Scientist: The target is a bacterial CMP/dCMP-type deaminase domain-containing protein: MEQKLFQAAKVFMESRYPTGWGGVAALATESGKILISVAPETGNDALSLCMEVGACLEAHKINEKITHSLCICRESEHSNILILTPCGICQERLSYWGGDVLVAVSTAENKLLFKPLRELMPYHWSIVNGVQL

The starting antibody Fv is: VH: DVQLQESGPSLVKPSQTLSLTCSVTGDPDKVHSLSWIRKFPGNRLEYMGYVLSEEYAIYNPSLKSRISITRDTSKNQYYLDLNSVTTEDTATYYCANTAGTYWGQGTLVTVSA VL: DIVLTQSPATLSVTPGNSVSLSCRASQSIRGFLHWYQQKSHESPRLLIKYATTRLSGIPSRFRGRGRGTRFRLSINSVETEDFGMYFCQQDFSSSYTFGGGTKLEIK

Co-folded model of the target and the binder:
Amino acid sequence: MEQKLFQAAKVFMESRYPTGWGGVAALATESGKILISVAPETGNDALSLCMEVGACLEAHKINEKITHSLCICRESEHSNILILTPCGICQERLSYWGGDVLVAVSTAENKLLFKPLRELMPYHWSIVNGVQL
Amino acid sequence: DVQLQESGPSLVKPSQTLSLTCSVTGDPDKVHSLSWIRKFPGNRLEYMGYVLSEEYAIYNPSLKSRISITRDTSKNQYYLDLNSVTTEDTATYYCANTAGTYWGQGTLVTVSA
Amino acid sequence: DIVLTQSPATLSVTPGNSVSLSCRASQSIRGFLHWYQQKSHESPRLLIKYATTRLSGIPSRFRGRGRGTRFRLSINSVETEDFGMYFCQQDFSSSYTFGGGTKLEIK
């Protein structure tokens, strides 16, 4: 699934953003569906949405559990594809599906590496209610 | 189409290790997470644990010191090891994909002297 | 661990009548509640995923509802093939658990 998810995101990014900056999120569900989403650039950062949001909403609409999340970007068609650790807001959104969600993380080697979401949030606030991610 | 099949011994002596194999055939790519569940006499089900990825397994806390769930991706096989068994571990053991849509037929394991 | 309490433990019904089975969680599990049927000498069969979504091939007489801590499985016009054990299961926390089961038997 991990490599399959990366390839789906890469293919879509190359098609949707053939030149210049491009950024894509690809999420997998428990049934093996791959949900791809992008975010519009806004002039008001308070209205900005993470690339994952569209796919998160689609997963909920079809009532399927997210199992994997991957975000990639590149500065241009001549740049290397970078793997982005989800931001804190997106980590919280993904936590709806639990700490088992495997998320692709940034590494110094820029390699394809997935970690359980709970490892990114080891002190998640839900602990005060007796719930560990 | 996915088929799951449990295999292993039907009788294990107390204090030994119970070792079971789950073989995945058909379309193994549809099984990205595998679970072990057991049914005790008296129709009680227990979720034993599951493999989240090649590196991560999650175990029932009550079994955490005794259980290991592993996989061999090249053989499309998953393994359950349960150490230091007692007669209380007598149960029918199932493997299932973690989504719960595919189940093996189950294998009865009796722990007795 | 999240405890799932199923009631009643045994439910006797005449075929053709309708029944409702209860599952209560010790804390909110949102919609992460699933229903299984298990007949004698068979493996568990997933009926309802995520509280309300009926799996392909499951008869429409099976309906799931609920969220949070209270869930129900309804069987309209019970058929003879429906007798057996019914279990609820949660995957909200990483420590997945089953309910104790409800035995559906002929009256």

How does it sit?

Colleague: All structures and binding outcomes here are computed, not measured. Numbering runs sequentially along each chain. VH Y50, VH L52 and VL Y96 meet target D100, while VH Y56 hydrogen-bonds to target K115. VL D91 and VL K49 form salt bridges with target K65 and E30 respectively, and VL F32 rests against target Y96 and W97.

Scientist: Is binding preserved with VH I58R/VL F32V?

Colleague: No, predicted binding falls sharply. VH I58 only grazes target D100 and R118, while VL F32 supplies aromatic packing. The variant has no reliable placement, so neither substitution can be singled out.

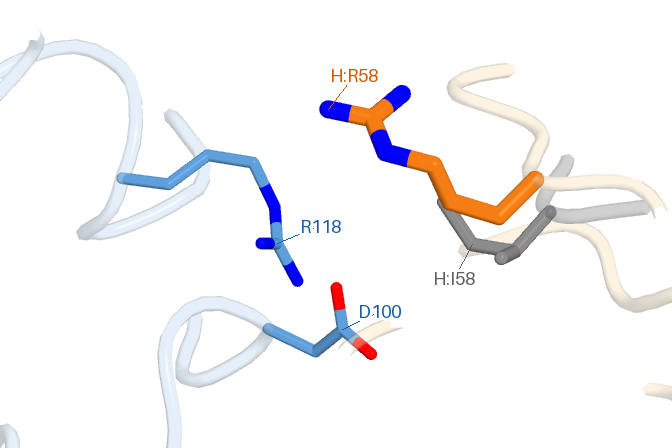
VH I58R beside target D100 and R118, with the old side chain gray, the new one orange and target residues blue. These views use one predicted model apiece and draw its polar contacts as dashes; the text goes by what most predictions agree on, which may be fewer bonds.

Scientist: Is VL F32W worth pursuing?

Colleague: Not for binding, which is predicted to be about unchanged. The larger ring keeps target Y96 and W97 and reaches K65, but VL D91 loses its backbone hydrogen bond to that lysine. The two effects may cancel.

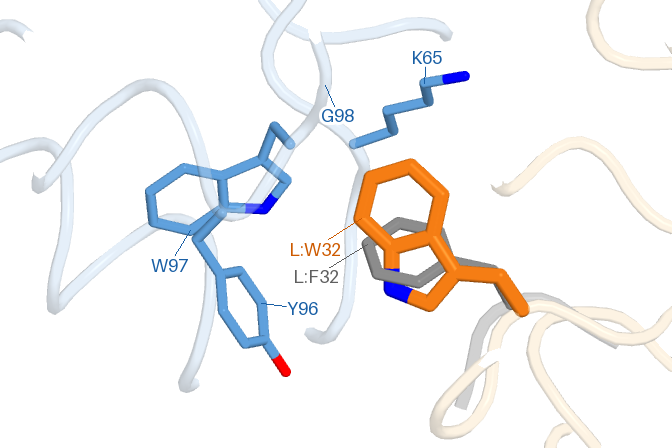
VL F32W with target K65, Y96, W97 and G98.

Scientist: Assess whether VH Y56V/VL D91N damages binding.

Colleague: It does, severely, in the prediction. Valine cannot make the CDR-H2 tyrosine's hydrogen bond to target K115, and asparagine lacks the charge that pairs with target K65. Either loss could matter, but no dependable pose emerges.

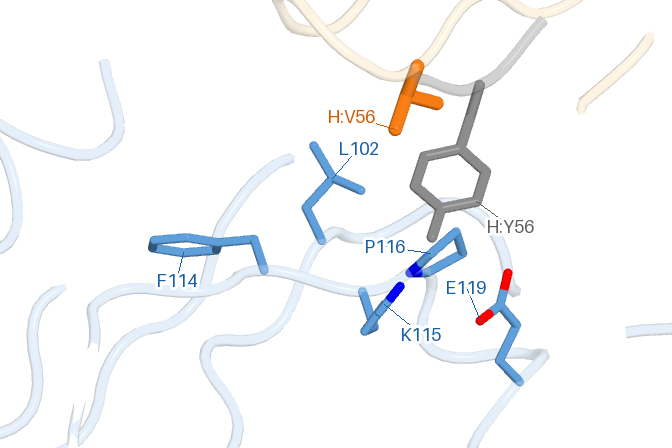
VH Y56V with target L102, F114, K115, P116 and E119.

Scientist: What's the verdict on VH Y50R/VL Y50F?

Colleague: Favorable: stronger predicted binding. VH R50 turns a hydrogen bond with target D100 into a salt bridge, and VH D29 gains one with target K4. VL F50 gives up hydrogen bonds to target E30 and the K65 backbone but stays against N63. The new charge pairs may explain the gain. This becomes the running best.

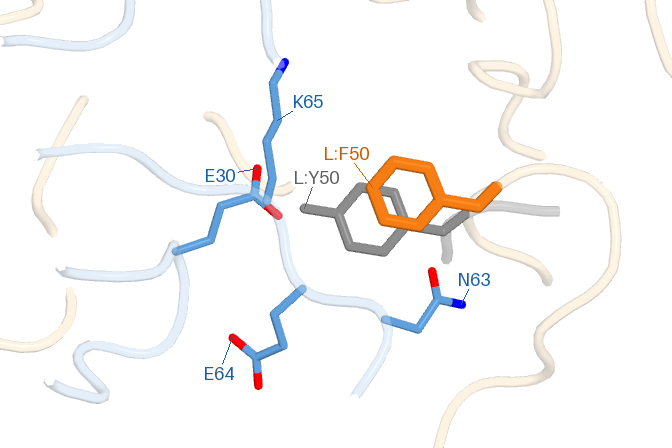
VL Y50F with target E30, N63, E64 and K65.

Scientist: Tell me plainly whether VH S53P helps or harms.

Colleague: Neither, really, by the prediction. Proline settles against target L102, which serine only brushes, and VH H32 joins it. However, VH E54 comes near target E2, and repulsion may offset the packing. Serine stays.

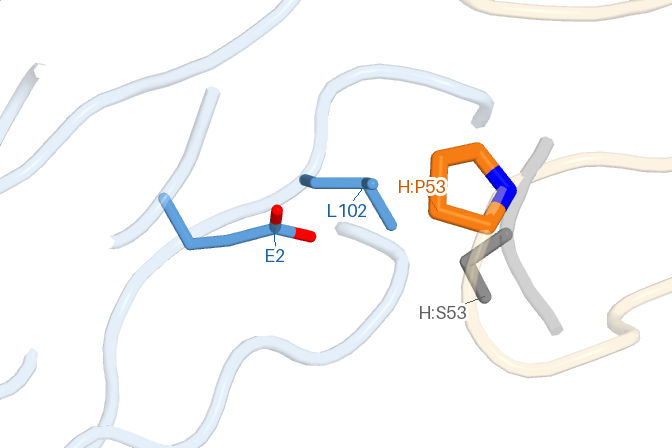
VH S53P with target E2 and L102.

Scientist: Is VH K30L/L52F likely to be harmful?

Colleague: Yes, a large loss is predicted. VH K30 hardly meets target S31, while VH L52 lies against target D100. Phenylalanine might crowd that spot, but without a credible pose the cause stays open.

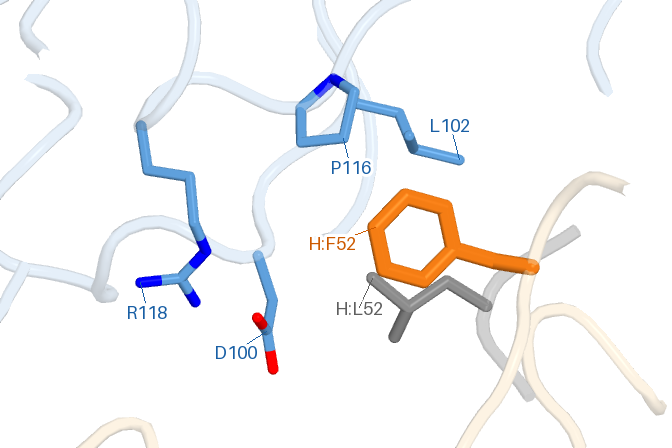
VH L52F with target D100, L102, P116 and R118.

Scientist: Does binding survive VL F32E/T53G?

Colleague: Yes, predicted binding is essentially preserved. Glutamate gives up most of the packing on target Y96, and glycine loses the hydrogen bond to target N63. Both contacts seem dispensable here, though the running best stays as it is.

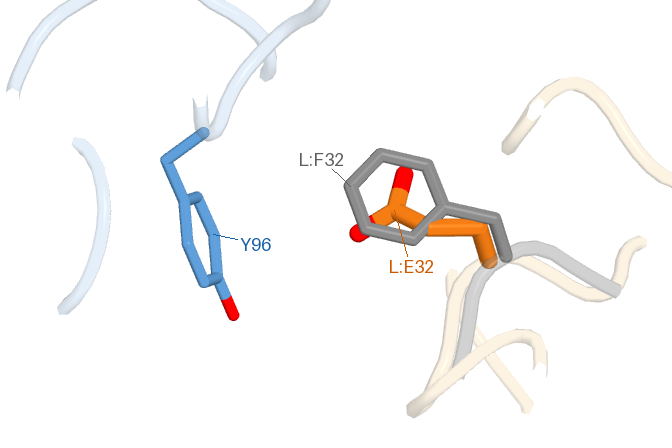
VL F32E beside target Y96.

Scientist: Is VH S33R worth pursuing?

Colleague: Yes, it is predicted to bind better. This CDR-H1 serine has no steady contact, whereas arginine lies against target T67 and hydrogen-bonds to the backbones of T67 and D100. VH H32 also gains a hydrogen bond to T67. Arginine's reach and multiple donors apparently outweigh the loss of VL K49's salt bridge with target E30. It joins the running best.

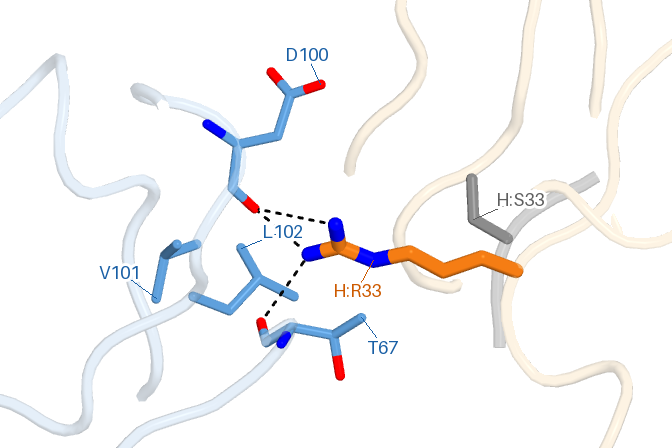
VH S33R with target T67, D100, V101 and L102.

Scientist: Does the reversion VL F50Y damage binding?

Colleague: It doesn't; modelled binding is stable. Hydrogen bonds to target E30 and the K65 backbone return, as does VL K49's salt bridge, while VH R50 nears the like-charged target R118. The hydroxyl seems to offer no net benefit, so phenylalanine stays.

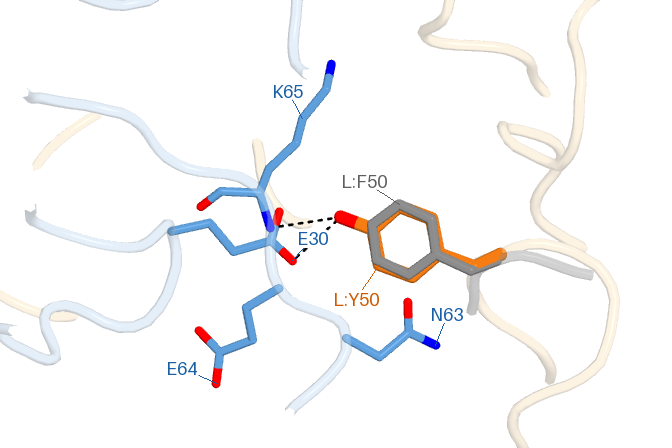
VL F50Y with target E30, N63, E64 and K65.

Scientist: What's the verdict on VH R50H/VL F92H?

Colleague: Favorable: predicted binding strengthens. VH H50 gives up the salt bridge and only skims target D100, and VL H92 loses a faint touch on target V131. Elsewhere, VH I58 now packs against D100 and VH T98 hydrogen-bonds to target E30, while VL R30 loses packing on target Y96. The benefit may be indirect, and neither substitution can claim it alone. Both enter the running best.

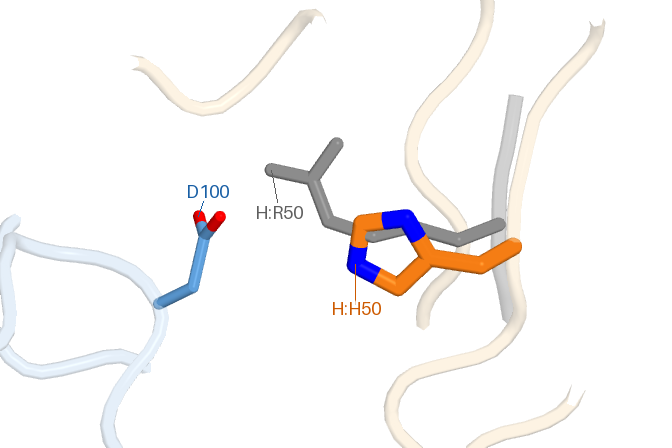
VH R50H beside target D100.

Scientist: Does VL S94Y help or harm?

Colleague: It harms predicted binding. This CDR-L3 serine hydrogen-bonds to target D100 and R118, while tyrosine finds no lasting contact. VH H50 picks up a bond to D100, apparently too little compensation. A small polar side chain seems to fit better.

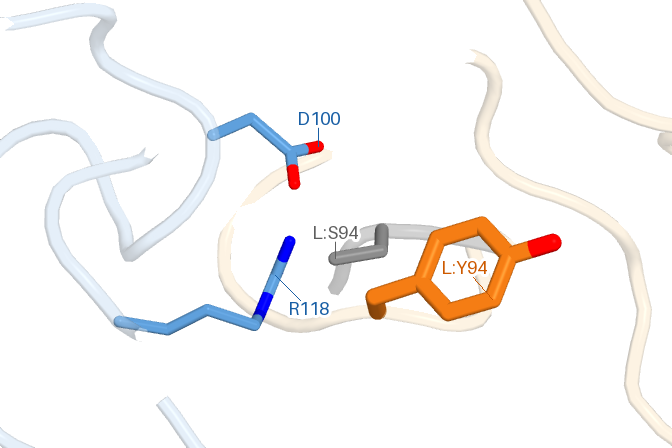
VL S94Y with target D100 and R118.

Scientist: Is VH I58L/VL F32Y likely to be harmful?

Colleague: Yes, weaker binding is expected. Leucine loosens the packing on target D100, and tyrosine keeps target K65 but loses Y96. VH H32 also shifts its hydrogen bond from target T67 to the T29 backbone. Given the earlier tolerance at VL 32, I suspect isoleucine's shape matters, though this step doesn't isolate it.

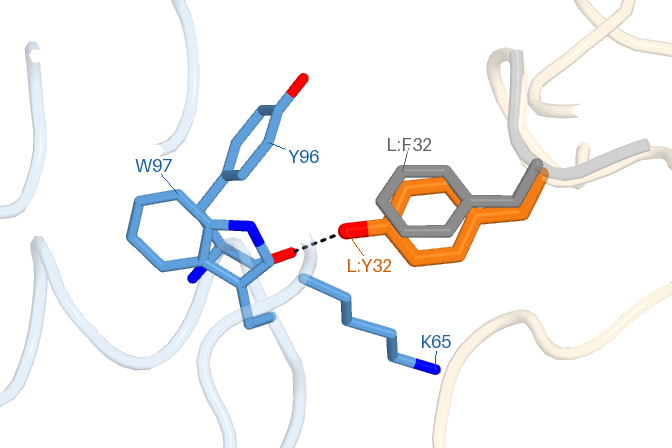
VL F32Y with target K65, Y96 and W97.

Scientist: Is binding preserved with VH R33N/T98R?

Colleague: No, the model has it greatly reduced. Asparagine loses arginine's backbone hydrogen bonds and only brushes target T67 and H68. VH R98 replaces a hydrogen bond to target E30 with salt bridges to E30 and D100, but approaches the positive K65. VL S94 also loses its bond to D100. The new salt bridges apparently cannot repay these costs.

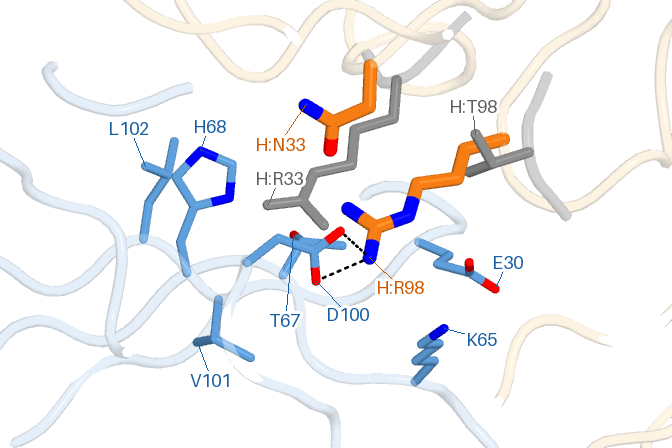
VH R33N/T98R with target E30, K65, T67, H68 and D100.

Scientist: Is VH K30T/H32A worth pursuing?

Colleague: No, it is predicted to bind worse. VH 30 stays marginal with either residue. Alanine keeps target E30 but loses histidine's packing on M1 and hydrogen bond to T67, and VH D29 loses packing on target K4. Removing the ring is the likelier cause.

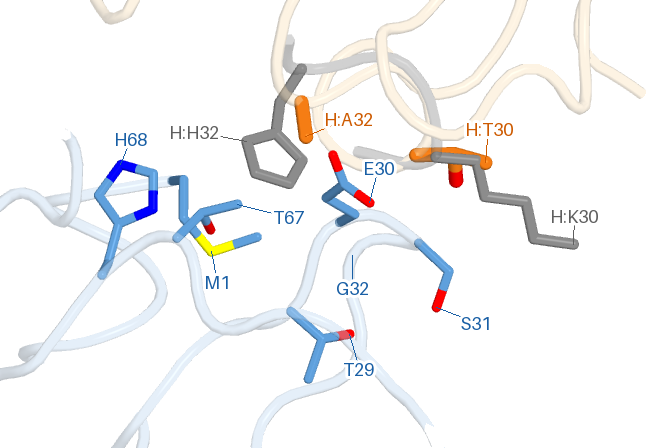
VH K30T/H32A with target M1, E30, S31, G32 and T67.

Scientist: Assess whether VH S53D/I58D damages binding.

Colleague: It does; computed binding suffers. VH D53 packs against target L102 but sits near E2. VH D58 pairs with target R118 but puts negative charge beside D100, where isoleucine packs. That target aspartate gains bonds to VH R33 and H50 and loses one to VL S94. Repulsion plausibly outweighs the gains.

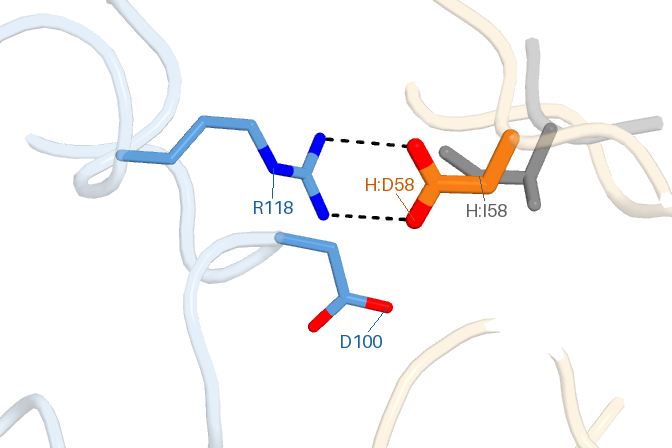
VH I58D with target D100 and R118.

Scientist: Which design comes out best overall?

Colleague: The one carrying VH S33R/Y50H and VL Y50F/F92H, with a confidently modelled interface and far better predicted binding than the start: VH: DVQLQESGPSLVKPSQTLSLTCSVTGDPDKVHRLSWIRKFPGNRLEYMGHVLSEEYAIYNPSLKSRISITRDTSKNQYYLDLNSVTTEDTATYYCANTAGTYWGQGTLVTVSA VL: DIVLTQSPATLSVTPGNSVSLSCRASQSIRGFLHWYQQKSHESPRLLIKFATTRLSGIPSRFRGRGRGTRFRLSINSVETEDFGMYFCQQDHSSSYTFGGGTKLEIK

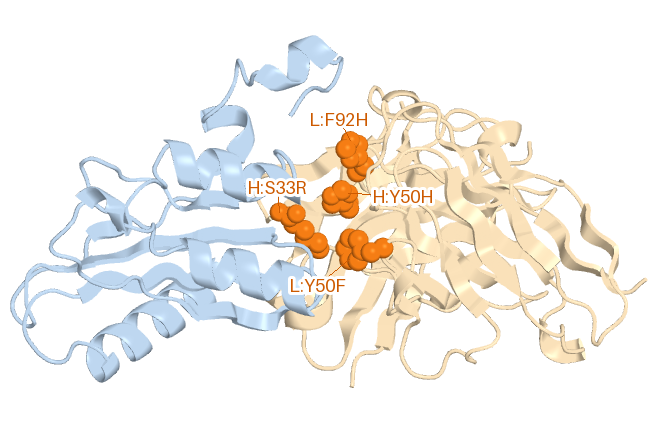
The final complex, with the target pale blue, the binder pale orange and side chains that differ from the start as orange spheres.

Scientist: So what does this target want?

Colleague: The predictions favor a long hydrogen-bond donor at VH 33, arginine, reaching the target T67 and D100 backbones, and a small polar serine at VL 94 for target D100 and R118. Those have single-substitution support.

Paired substitutions suggest keeping VH H32 at target T67, aliphatic VH L52 and I58 against D100, VH Y56 at K115, compact polar VH T98 at E30, and acidic VL D91 at K65. VL 32 accepts some variety, and VL 50 takes either phenylalanine or tyrosine.

The predictions discourage bulk at VL 94, shortening VH H32 or R33, and adding charges beside like charges. On this mixed-charge surface, an extra salt bridge does not guarantee better predicted binding.